Client: The target is a PaaI family thioesterase from Nonomuraea: MDPDQGTIEVAFEASDRFTNPVGVIQGGFLAAMLDDTLGPALVATLPAGQFAPTLDLHVQFLRPARPGRLVGRGRVVRRGRQVCFMSGELLGPDGEPVAVATATAHIQSIGP

The starting nanobody, numbered sequentially, is: QVKLQESGGGLVQPGGSLRLSCASSVPISSLNWMGWYRQAPGKQRELVAGIRSSGIIMYADSVKGRFTISRDDAKNTVFLQMNSLTTEDTAVYYCNAGLLDGGTLNPYWGQGTQVTVSS

Folding the sequences together gives this model.
């Protein structure tokens, strides 16, 4: 992980309890993994007392994903004063991309 | 209002182990995500590990194989077992949590617990 550039690489352990009956991980769980990748990439760039809830997460599902070890890679594309743009990808156990995402977050302060 | 309290930090020698706990004022079954970040002096805060209510577990690459996150819903507590510690693990460790809200991280943070790895 490179917190100075707002990048992240994280691993997920996905069991078969996340699958549909044909053994493919349901898209909602893949989206959650991407959200879990992009959020911490942004948090690493924020000063104490700030947080940034996600306003949107747009996910494209590229290939079926099977249980096993998945890897999320994410980065902050642009951090403005109030809005942050992020992008990321989720790699399946074979190392191939199974989903990609973009996201927008609203930078807020924890109130007085 | 979610209040989080960390415990279990301390001084440990390289190669040693510590177990951090994060107690929640609300049932952790009602939280979408709980996790651990750490911040060393002069450095940015970084993710260590996280667990979702769905059972999805994640680890930063820097701690893979050495740290284990787990939850005990009956105790309203999330744990971080830290093994094979090195001086690079020295930091304040913060518990973080979010409510179920469709994928948005929530801003609940504990006050932090110091972990110091030195001989």
């Amino acid at each position: 992980m490179d917190p100075d550039q707002g990048t992240i690489e994280v691993a997920f352990e996905a069991s078969d309890r996340f699958t549909n009956p044909v053994g493919v991980i349901q898209g909602g769980f893949l989206a959650a993994m991407l959200d879990d990748t992009l959020g911490p990439a942004l948090v690493a760039t924020l000063p104490a007392g700030q947080f940034a809830p996600t306003l949107d997460l747009h996910v494209q599902f590229l290939r079926p994903a099977r249980p096993g070890r998945l890897v999320g890679r994410g980065r902050v594309v642009r951090r403005g004063r109030q809005v942050c743009f992020m992008s990321g990808e989720l790699l399946g156990p074979d190392g191939e991309p199974v989903a990609v995402a973009t996201a927008t977050a609203h930078i807020q302060s924890i109130g007085p | 209002q979610v209040k989080l309290q960390e415990s279990g930090g301390g001084l440990v020698q390289p190669g040693g182990s510590l177990r951090l706990s994060c107690a929640s004022s609300v049932p952790i079954s009602s939280l979408n995500w709980m996790g651990w970040y750490r911040q060393a002096p002069g450095k940015q805060r970084e993710l260590v590990a996280g667990i979702r209510s769905s059972g999805i577990i994640m680890y930063a690459d820097s701690v893979k194989g050495r740290f284990t996150i787990s939850r005990d819903d009956a105790k309203n507590t999330v744990f971080l077992q830290m093994n094979s510690l090195t001086t690079e693990d020295t930091a304040v460790y913060y518990c973080n949590a979010g409510l179920l809200d469709g994928g948005t991280l929530n801003p609940y943070w504990g006050q932090g617990t110091q972990v110091t790895v030195s001989s």

Consultant: Every structure and binding outcome discussed here is computed rather than measured.

Client: What do p.Ile56Leu and p.Met58Phe do in the nanobody's CDR2?

Consultant: Ile56 sits against target Phe12, Phe18, Phe29 and Met33, and Met58 against target Val10, Phe12 and Asp36. The pair is predicted to destabilize the complex severely. No reliable pose emerges, so contacts cannot explain why, and the starting design remains the reference.

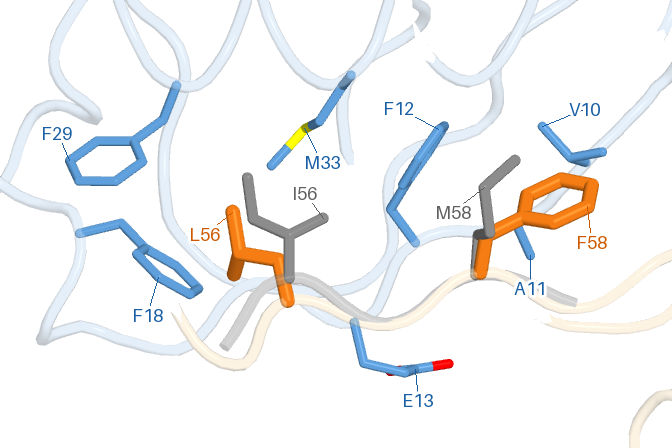
Substitutions p.Ile56Leu and p.Met58Phe overlaid on the reference pose near target Phe12 and Phe18, with old side chains gray, new ones orange and target residues blue. Each close-up shows one of several predicted models, with close polar atoms joined by dashes; only those that persist from model to model count as bonds in the text.

Client: And p.Ser54Ile and p.Ile56Asp, with p.Gly103Ser and p.Leu105Gln in CDR3?

Consultant: Ile56 occupies that hydrophobic patch, while Ser54 grazes target Arg17, Phe18 and Phe29, Gly103 target Asp35 and Thr54, and Leu105 target Val43 and Pro53. Predicted affinity is lower. Ile54 and Gln105 gain packing, but Asp56 keeps only target Phe18 and approaches target Asp36. Lost hydrophobic contact and charge repulsion probably outweigh the gains.

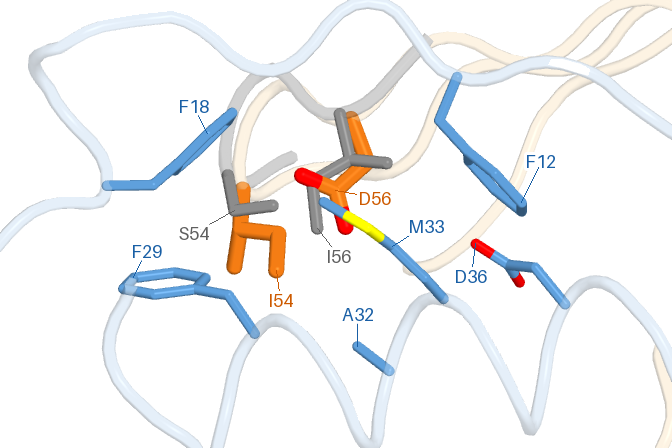
Substitutions p.Ile56Asp and p.Ser54Ile near target Phe18, Phe29 and Asp36.

Client: What about p.Ser54Tyr with p.Met58Phe?

Consultant: Ser54 skims the patch's edge, and Met58 rests on target Val10, Phe12 and Asp36. This round is predicted to be very harmful. Without a dependable pose, neither ring can be singled out.

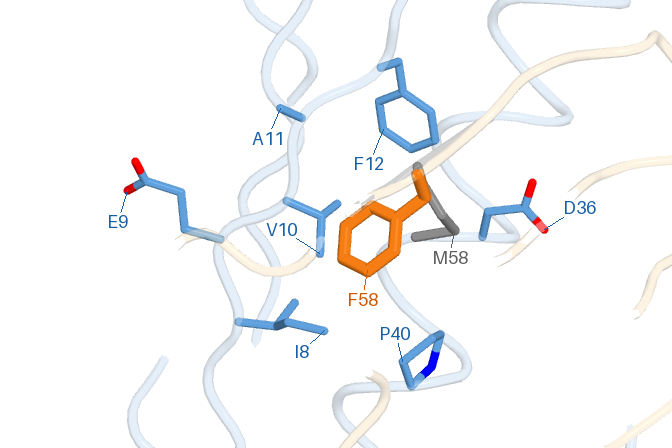
Substitution p.Met58Phe overlaid on the reference pose near target Val10, Phe12 and Asp36.

Client: How do p.Leu100Arg and p.Leu105Phe fare in CDR3?

Consultant: Leu100 has no lasting target contact, and Leu105 only brushes target Val43 and Pro53. Together they are predicted to stabilize the complex, and both enter the reference. Phe105 lies against target Phe51 and Pro53, plausible partners for an aromatic ring, while Arg100 finds no steady partner. Elsewhere, binder Asp61 gains a salt bridge with target Arg69, though binder Arg52 and Ile57 each lose a contact.

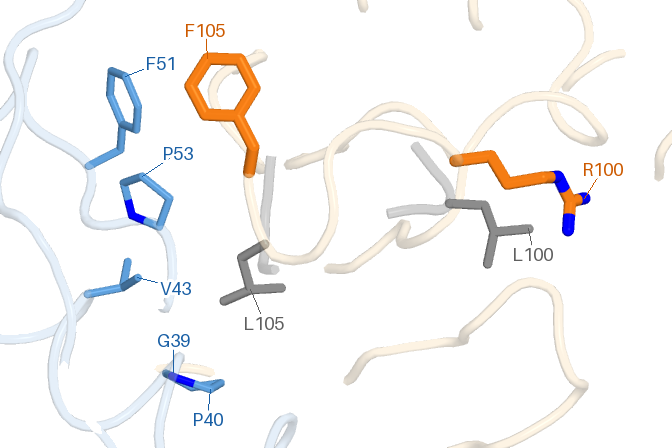
Substitutions p.Leu105Phe and p.Leu100Arg, with target Val43, Phe51 and Pro53.

Client: What happens with p.Ser54Asn and p.Pro107Val?

Consultant: Ser54 makes only glancing contacts, as does CDR3's Pro107 with target Phe51 and Ile110. Predicted affinity is much lower, and the pose becomes uncertain. Proline's rigidity may help shape the loop, but that is conjecture.

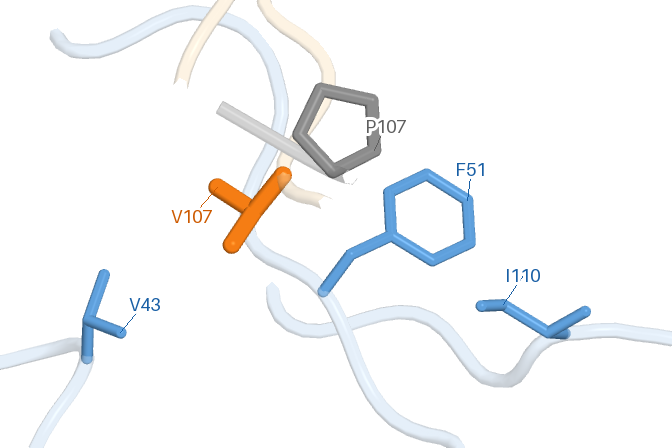
Substitution p.Pro107Val near target Val43, Phe51 and Ile110.

Client: And p.Arg52Tyr with p.Phe105Glu?

Consultant: CDR2's Arg52 forms salt bridges with target Asp35 and Asp36, and Phe105 covers target Phe51 and Pro53. The combination is predicted to be highly damaging, leaving no trustworthy pose. Removing charge pairing and aromatic packing together may be too much.

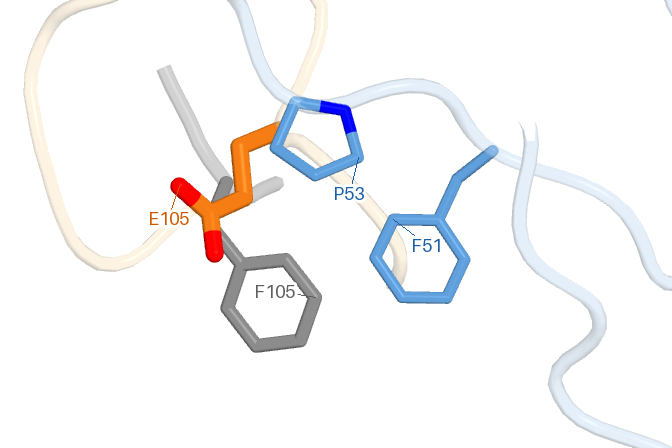
Substitution p.Phe105Glu beside target Phe51 and Pro53.

Client: How about p.Ile56Asp with p.Tyr59Asn?

Consultant: Ile56 fills the hydrophobic patch, and CDR2's Tyr59 hydrogen-bonds to target Ala11, backbone to backbone. These substitutions are predicted to be harmful. Asn59 keeps that bond, while Asp56 trades its packing for a salt bridge with target Arg17, apparently a poor exchange.

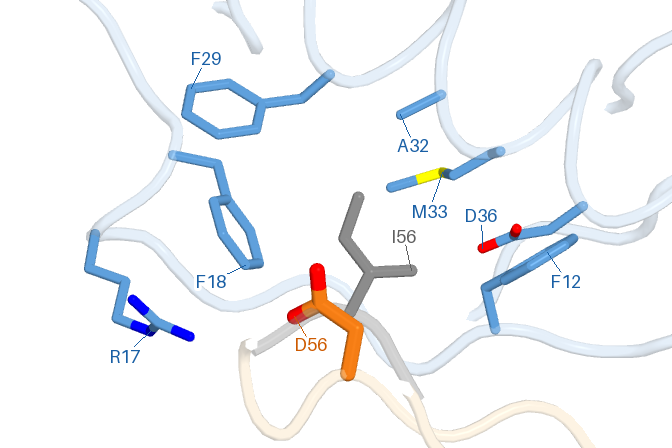
Substitution p.Ile56Asp among target Phe12, Arg17, Phe18 and Met33.

Client: What comes of p.Trp33Arg, p.Ser54Phe, p.Ile56Leu and p.Ile57Tyr?

Consultant: CDR1's Trp33 leans on target Asp36. Ser54 borders the patch that Ile56 fills, and Ile57 grazes target Ala11, Phe12 and Glu13. The set is predicted to be advantageous and becomes the reference. Arg33 forms salt bridges with target Asp35 and Asp36, Phe54 meets target Phe18 and Phe29, Leu56 contacts target Phe12, Phe18 and Met33, and Tyr57 stays peripheral. Better charge matching and fuller hydrophobic coverage are both plausible causes, though no substitution is isolated.

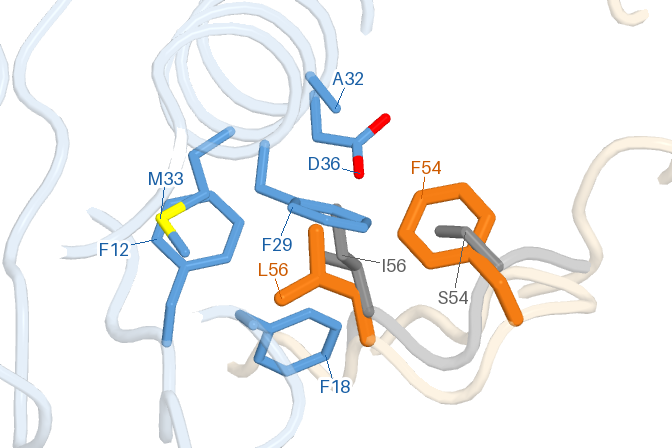
Substitutions p.Ile56Leu and p.Ser54Phe against target Phe12, Phe18, Phe29 and Met33.

Client: What about p.Gly55Tyr and p.Leu56Thr in that loop?

Consultant: Gly55 lightly touches target Arg17 and Phe18, while Leu56 nestles against target Phe12, Phe18 and Met33. Predicted affinity falls sharply. Tyr55 only grazes target Arg17, Thr56 retains just target Phe12, and binder Gln44 loses target Ala44. Threonine is probably too small and polar here, and losing glycine may strain the loop.

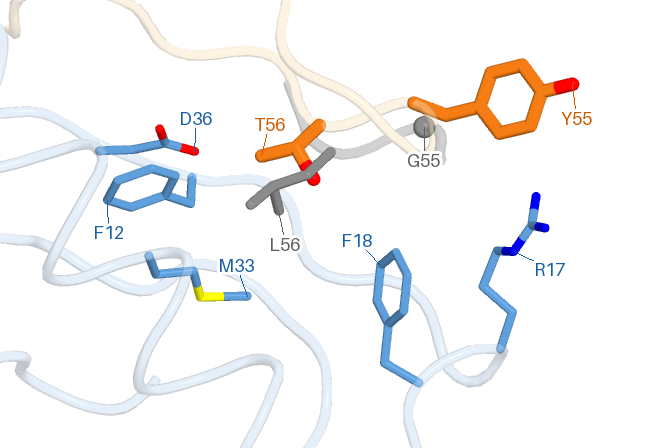
Substitutions p.Leu56Thr and p.Gly55Tyr near target Phe12, Arg17 and Phe18.

Client: And p.Phe54Tyr with p.Pro107Ile?

Consultant: Phe54 rests on target Phe18 and Phe29, and Pro107 on target Phe51. The pair is predicted to destabilize the complex greatly. Tyr54 keeps target Phe29 and hydrogen-bonds to target Asp36 but loses Phe18, while Ile107 keeps its partner. The hydroxyl may displace the ring, or CDR3 may need its proline.

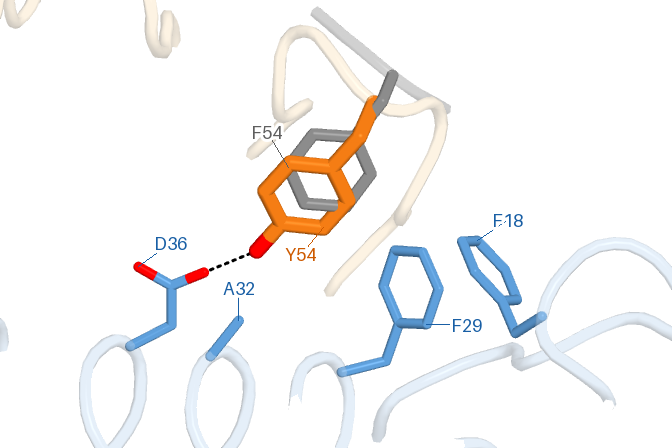
Substitution p.Phe54Tyr with target Phe18, Phe29 and Asp36.

Client: How do p.Gly55Asp and p.Tyr57Gly compare?

Consultant: Gly55 skims target Arg17 and Phe18, and Tyr57 target Ala11, Phe12 and Glu13. This round is predicted to be damaging. Asp55 forms no salt bridge with target Arg17, Gly57 remains marginal, and binder Asp61 loses a backbone hydrogen bond to target Glu9. Moving the glycine may change the loop's preferred shape.

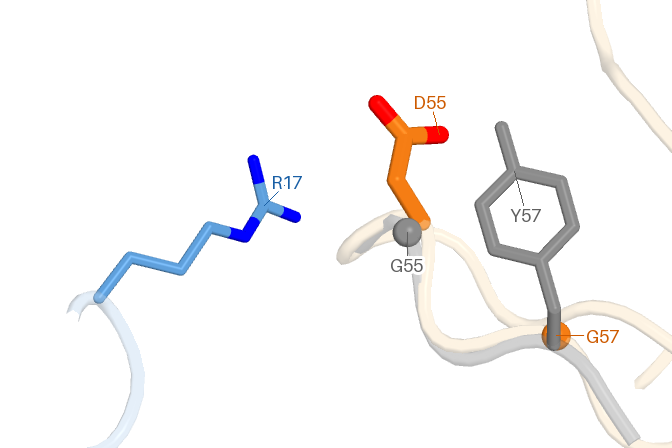
Substitutions p.Tyr57Gly and p.Gly55Asp near target Arg17.

Client: What do p.Phe54Trp and p.Gly103Ala do?

Consultant: Phe54 covers target Phe18 and Phe29, and Gly103's backbone hydrogen-bonds to target Asp35. They are predicted to be tolerated, with no clear gain, so the reference stays. Trp54 keeps both partners and adds target Ala32, while Ala103 loses steady contact. The site seems to have room for a larger ring, though gain and loss may cancel.

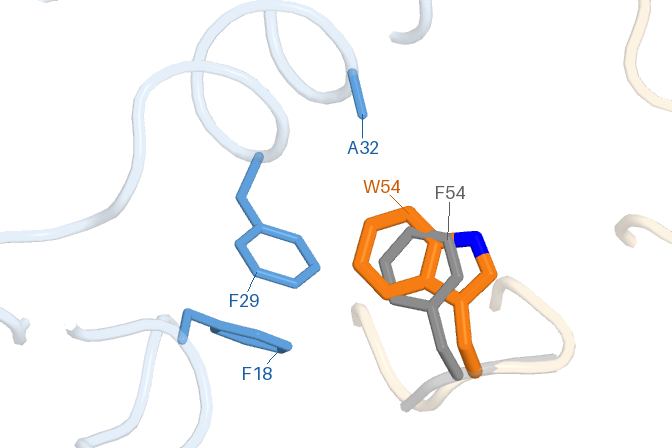
Substitution p.Phe54Trp against target Phe18, Phe29 and Ala32.

Client: And p.Arg52Lys with p.Tyr59Lys?

Consultant: Arg52 forms a salt bridge with target Asp36, and Tyr59 makes the backbone bond to target Ala11. Predicted affinity is lower. The lysines preserve both interactions, so the contacts leave this unexplained.

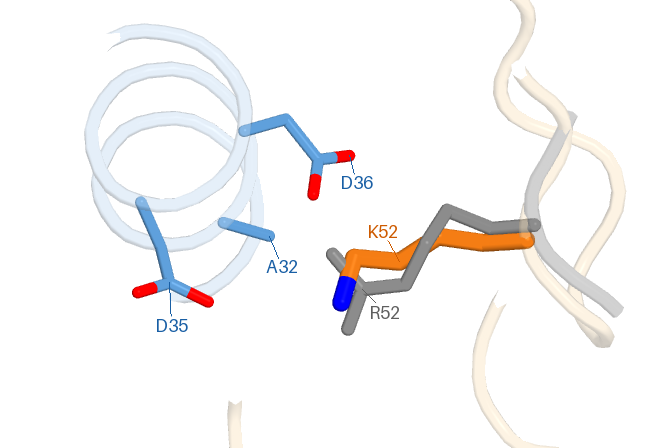
Substitution p.Arg52Lys near target Asp35 and Asp36.

Client: What about p.Gly55Leu with p.Leu56Thr?

Consultant: Gly55 lies just off target Arg17 and Phe18, and Leu56 sits in the hydrophobic patch. The change is predicted to be very harmful. Leu55 gains packing on target Arg17, but Thr56 merely brushes target Phe12 and Phe18. An underfilled patch is again a likely cause, although both threonine variants also lack Gly55.

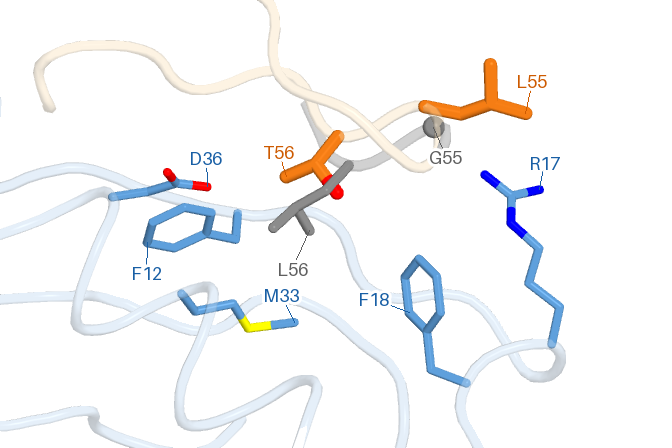
Substitutions p.Leu56Thr and p.Gly55Leu near target Phe12, Arg17 and Phe18.

Client: How do p.Phe54Glu and p.Met58Trp fare?

Consultant: Phe54 contacts target Phe18 and Phe29, and Met58 target Val10, Phe12 and Asp36. Together they are predicted to destabilize the complex. Glu54 makes only faint contact and Trp58 loses target Val10, although binder Tyr57 gains target Glu13. A carboxylate probably suits the aromatic patch poorly, and tryptophan may be oversized at 58.

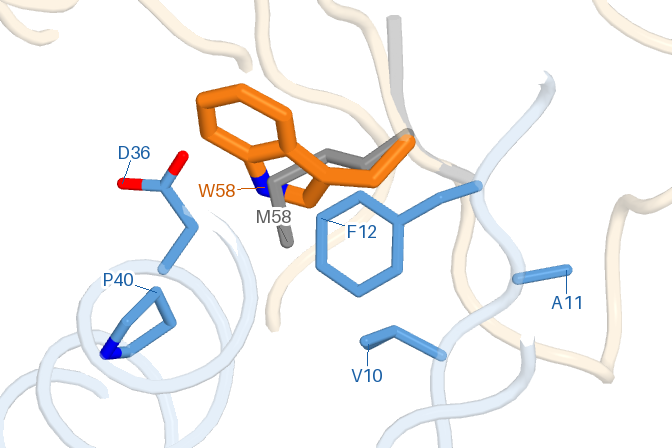
Substitution p.Met58Trp near target Val10, Phe12 and Asp36.

Client: And p.Tyr57Ile with p.Met58Phe?

Consultant: Tyr57 grazes target Ala11, Phe12 and Glu13, while Met58 lies across target Val10, Phe12 and Asp36. This pair is predicted to be helpful and joins the reference. The restored Ile57 stays peripheral, Phe58 keeps all three partners, and binder Leu47 gains target Val10. The flat ring may fit more snugly than methionine. Since Phe58 also appears in two much poorer variants, any benefit seems to depend on the surrounding residues.

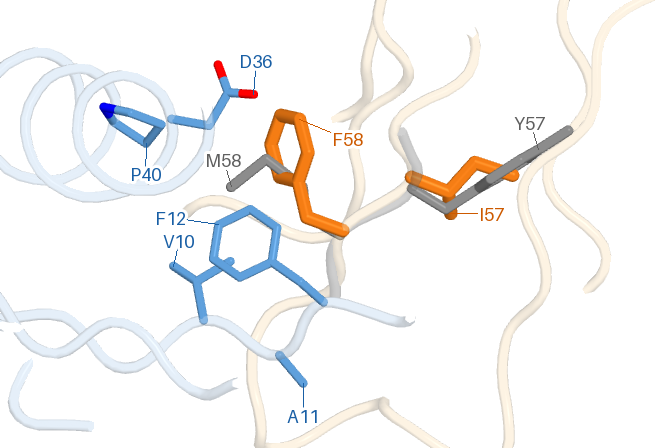
Substitutions p.Met58Phe and p.Tyr57Ile near target Val10, Ala11 and Phe12.

Client: What happens with p.Arg52Asp and p.Tyr59Val?

Consultant: Arg52 pairs with target Asp35 and Asp36, and Tyr59 bonds to target Ala11. Predicted affinity is about unchanged, and the reference stands. Val59 keeps the backbone bond, while Asp52 faces the like charge of target Asp36. Binder Arg45, Leu47 and Phe54 each lose a contact, but Arg33 adds a hydrogen bond to target Asp35's backbone and packing on target Pro40, which may compensate.

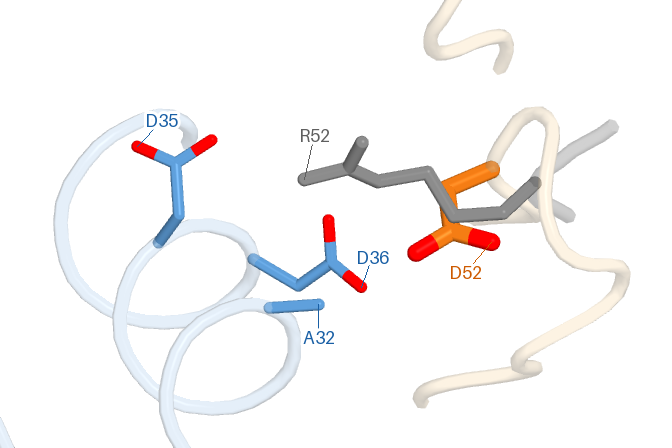
Substitution p.Arg52Asp near target Asp35 and Asp36.

Client: And p.Arg52Asp, p.Leu56Ile, p.Tyr59Lys and p.Phe105Trp together?

Consultant: Arg52 and Tyr59 hold those same contacts, Leu56 touches target Phe12, Phe18, Ala32 and Met33, and Phe105 now only skims target Phe51 and Pro53. The set is predicted to be severely damaging, with no credible pose to interpret. Both Lys59 variants fare poorly, but neither isolates it.

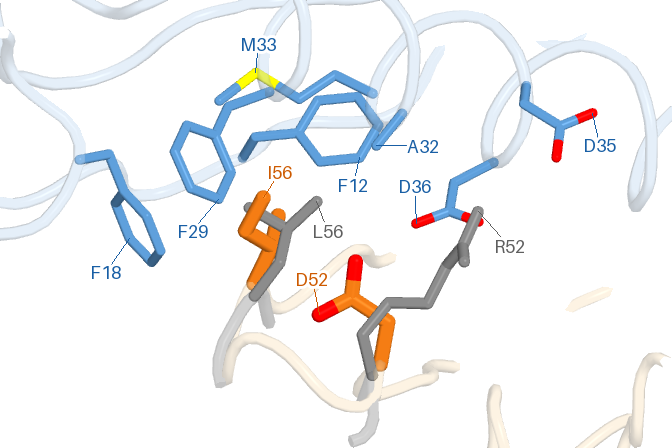
Substitutions p.Leu56Ile and p.Arg52Asp near target Phe12, Met33 and Asp36.

Client: Which design is best overall?

Consultant: The reference carrying p.Trp33Arg, p.Ser54Phe, p.Ile56Leu, p.Met58Phe, p.Leu100Arg and p.Leu105Phe has a confidently modelled interface and much higher predicted affinity than the start: QVKLQESGGGLVQPGGSLRLSCASSVPISSLNRMGWYRQAPGKQRELVAGIRSFGLIFYADSVKGRFTISRDDAKNTVFLQMNSLTTEDTAVYYCNAGLRDGGTFNPYWGQGTQVTVSS

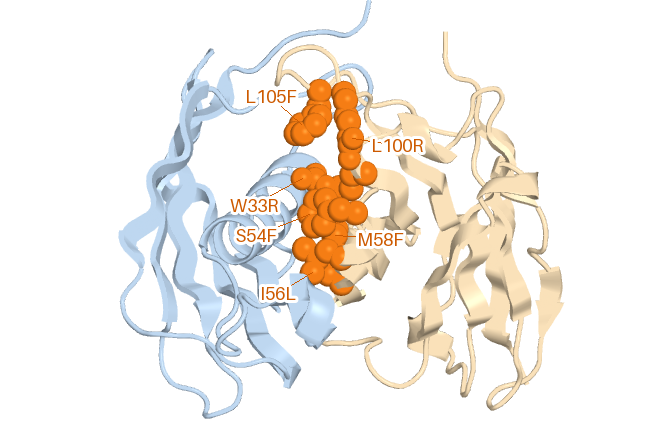
The whole complex, with the target pale blue, the binder pale orange and side chains differing from the start as orange spheres.

Client: What does this target want from a binder?

Consultant: The predictions favor hydrophobic CDR2 side chains over target Val10, Phe12, Phe18, Phe29 and Met33: phenylalanine or tryptophan at binder 54, leucine or isoleucine at 56, and, in the right context, phenylalanine at 58. They favor positive charge facing target Asp35 and Asp36, supplied by binder Arg33 and Arg52, though Arg52 can be replaceable when Arg33 is present.

Binder 59 bonds through its backbone to target Ala11. Framework Tyr37, Leu47 and Trp109 provide nonpolar packing around target Pro40 and Val43, while binder Asp61 pairs with target Arg69. In CDR3, Pro107 and, more loosely, Phe105 meet target Phe51.

The predictions argue against small polar or acidic residues at binder 54 and 56, tyrosine at 54, lysine at 59, and replacing Gly55 or Pro107, although each is seen only alongside other substitutions.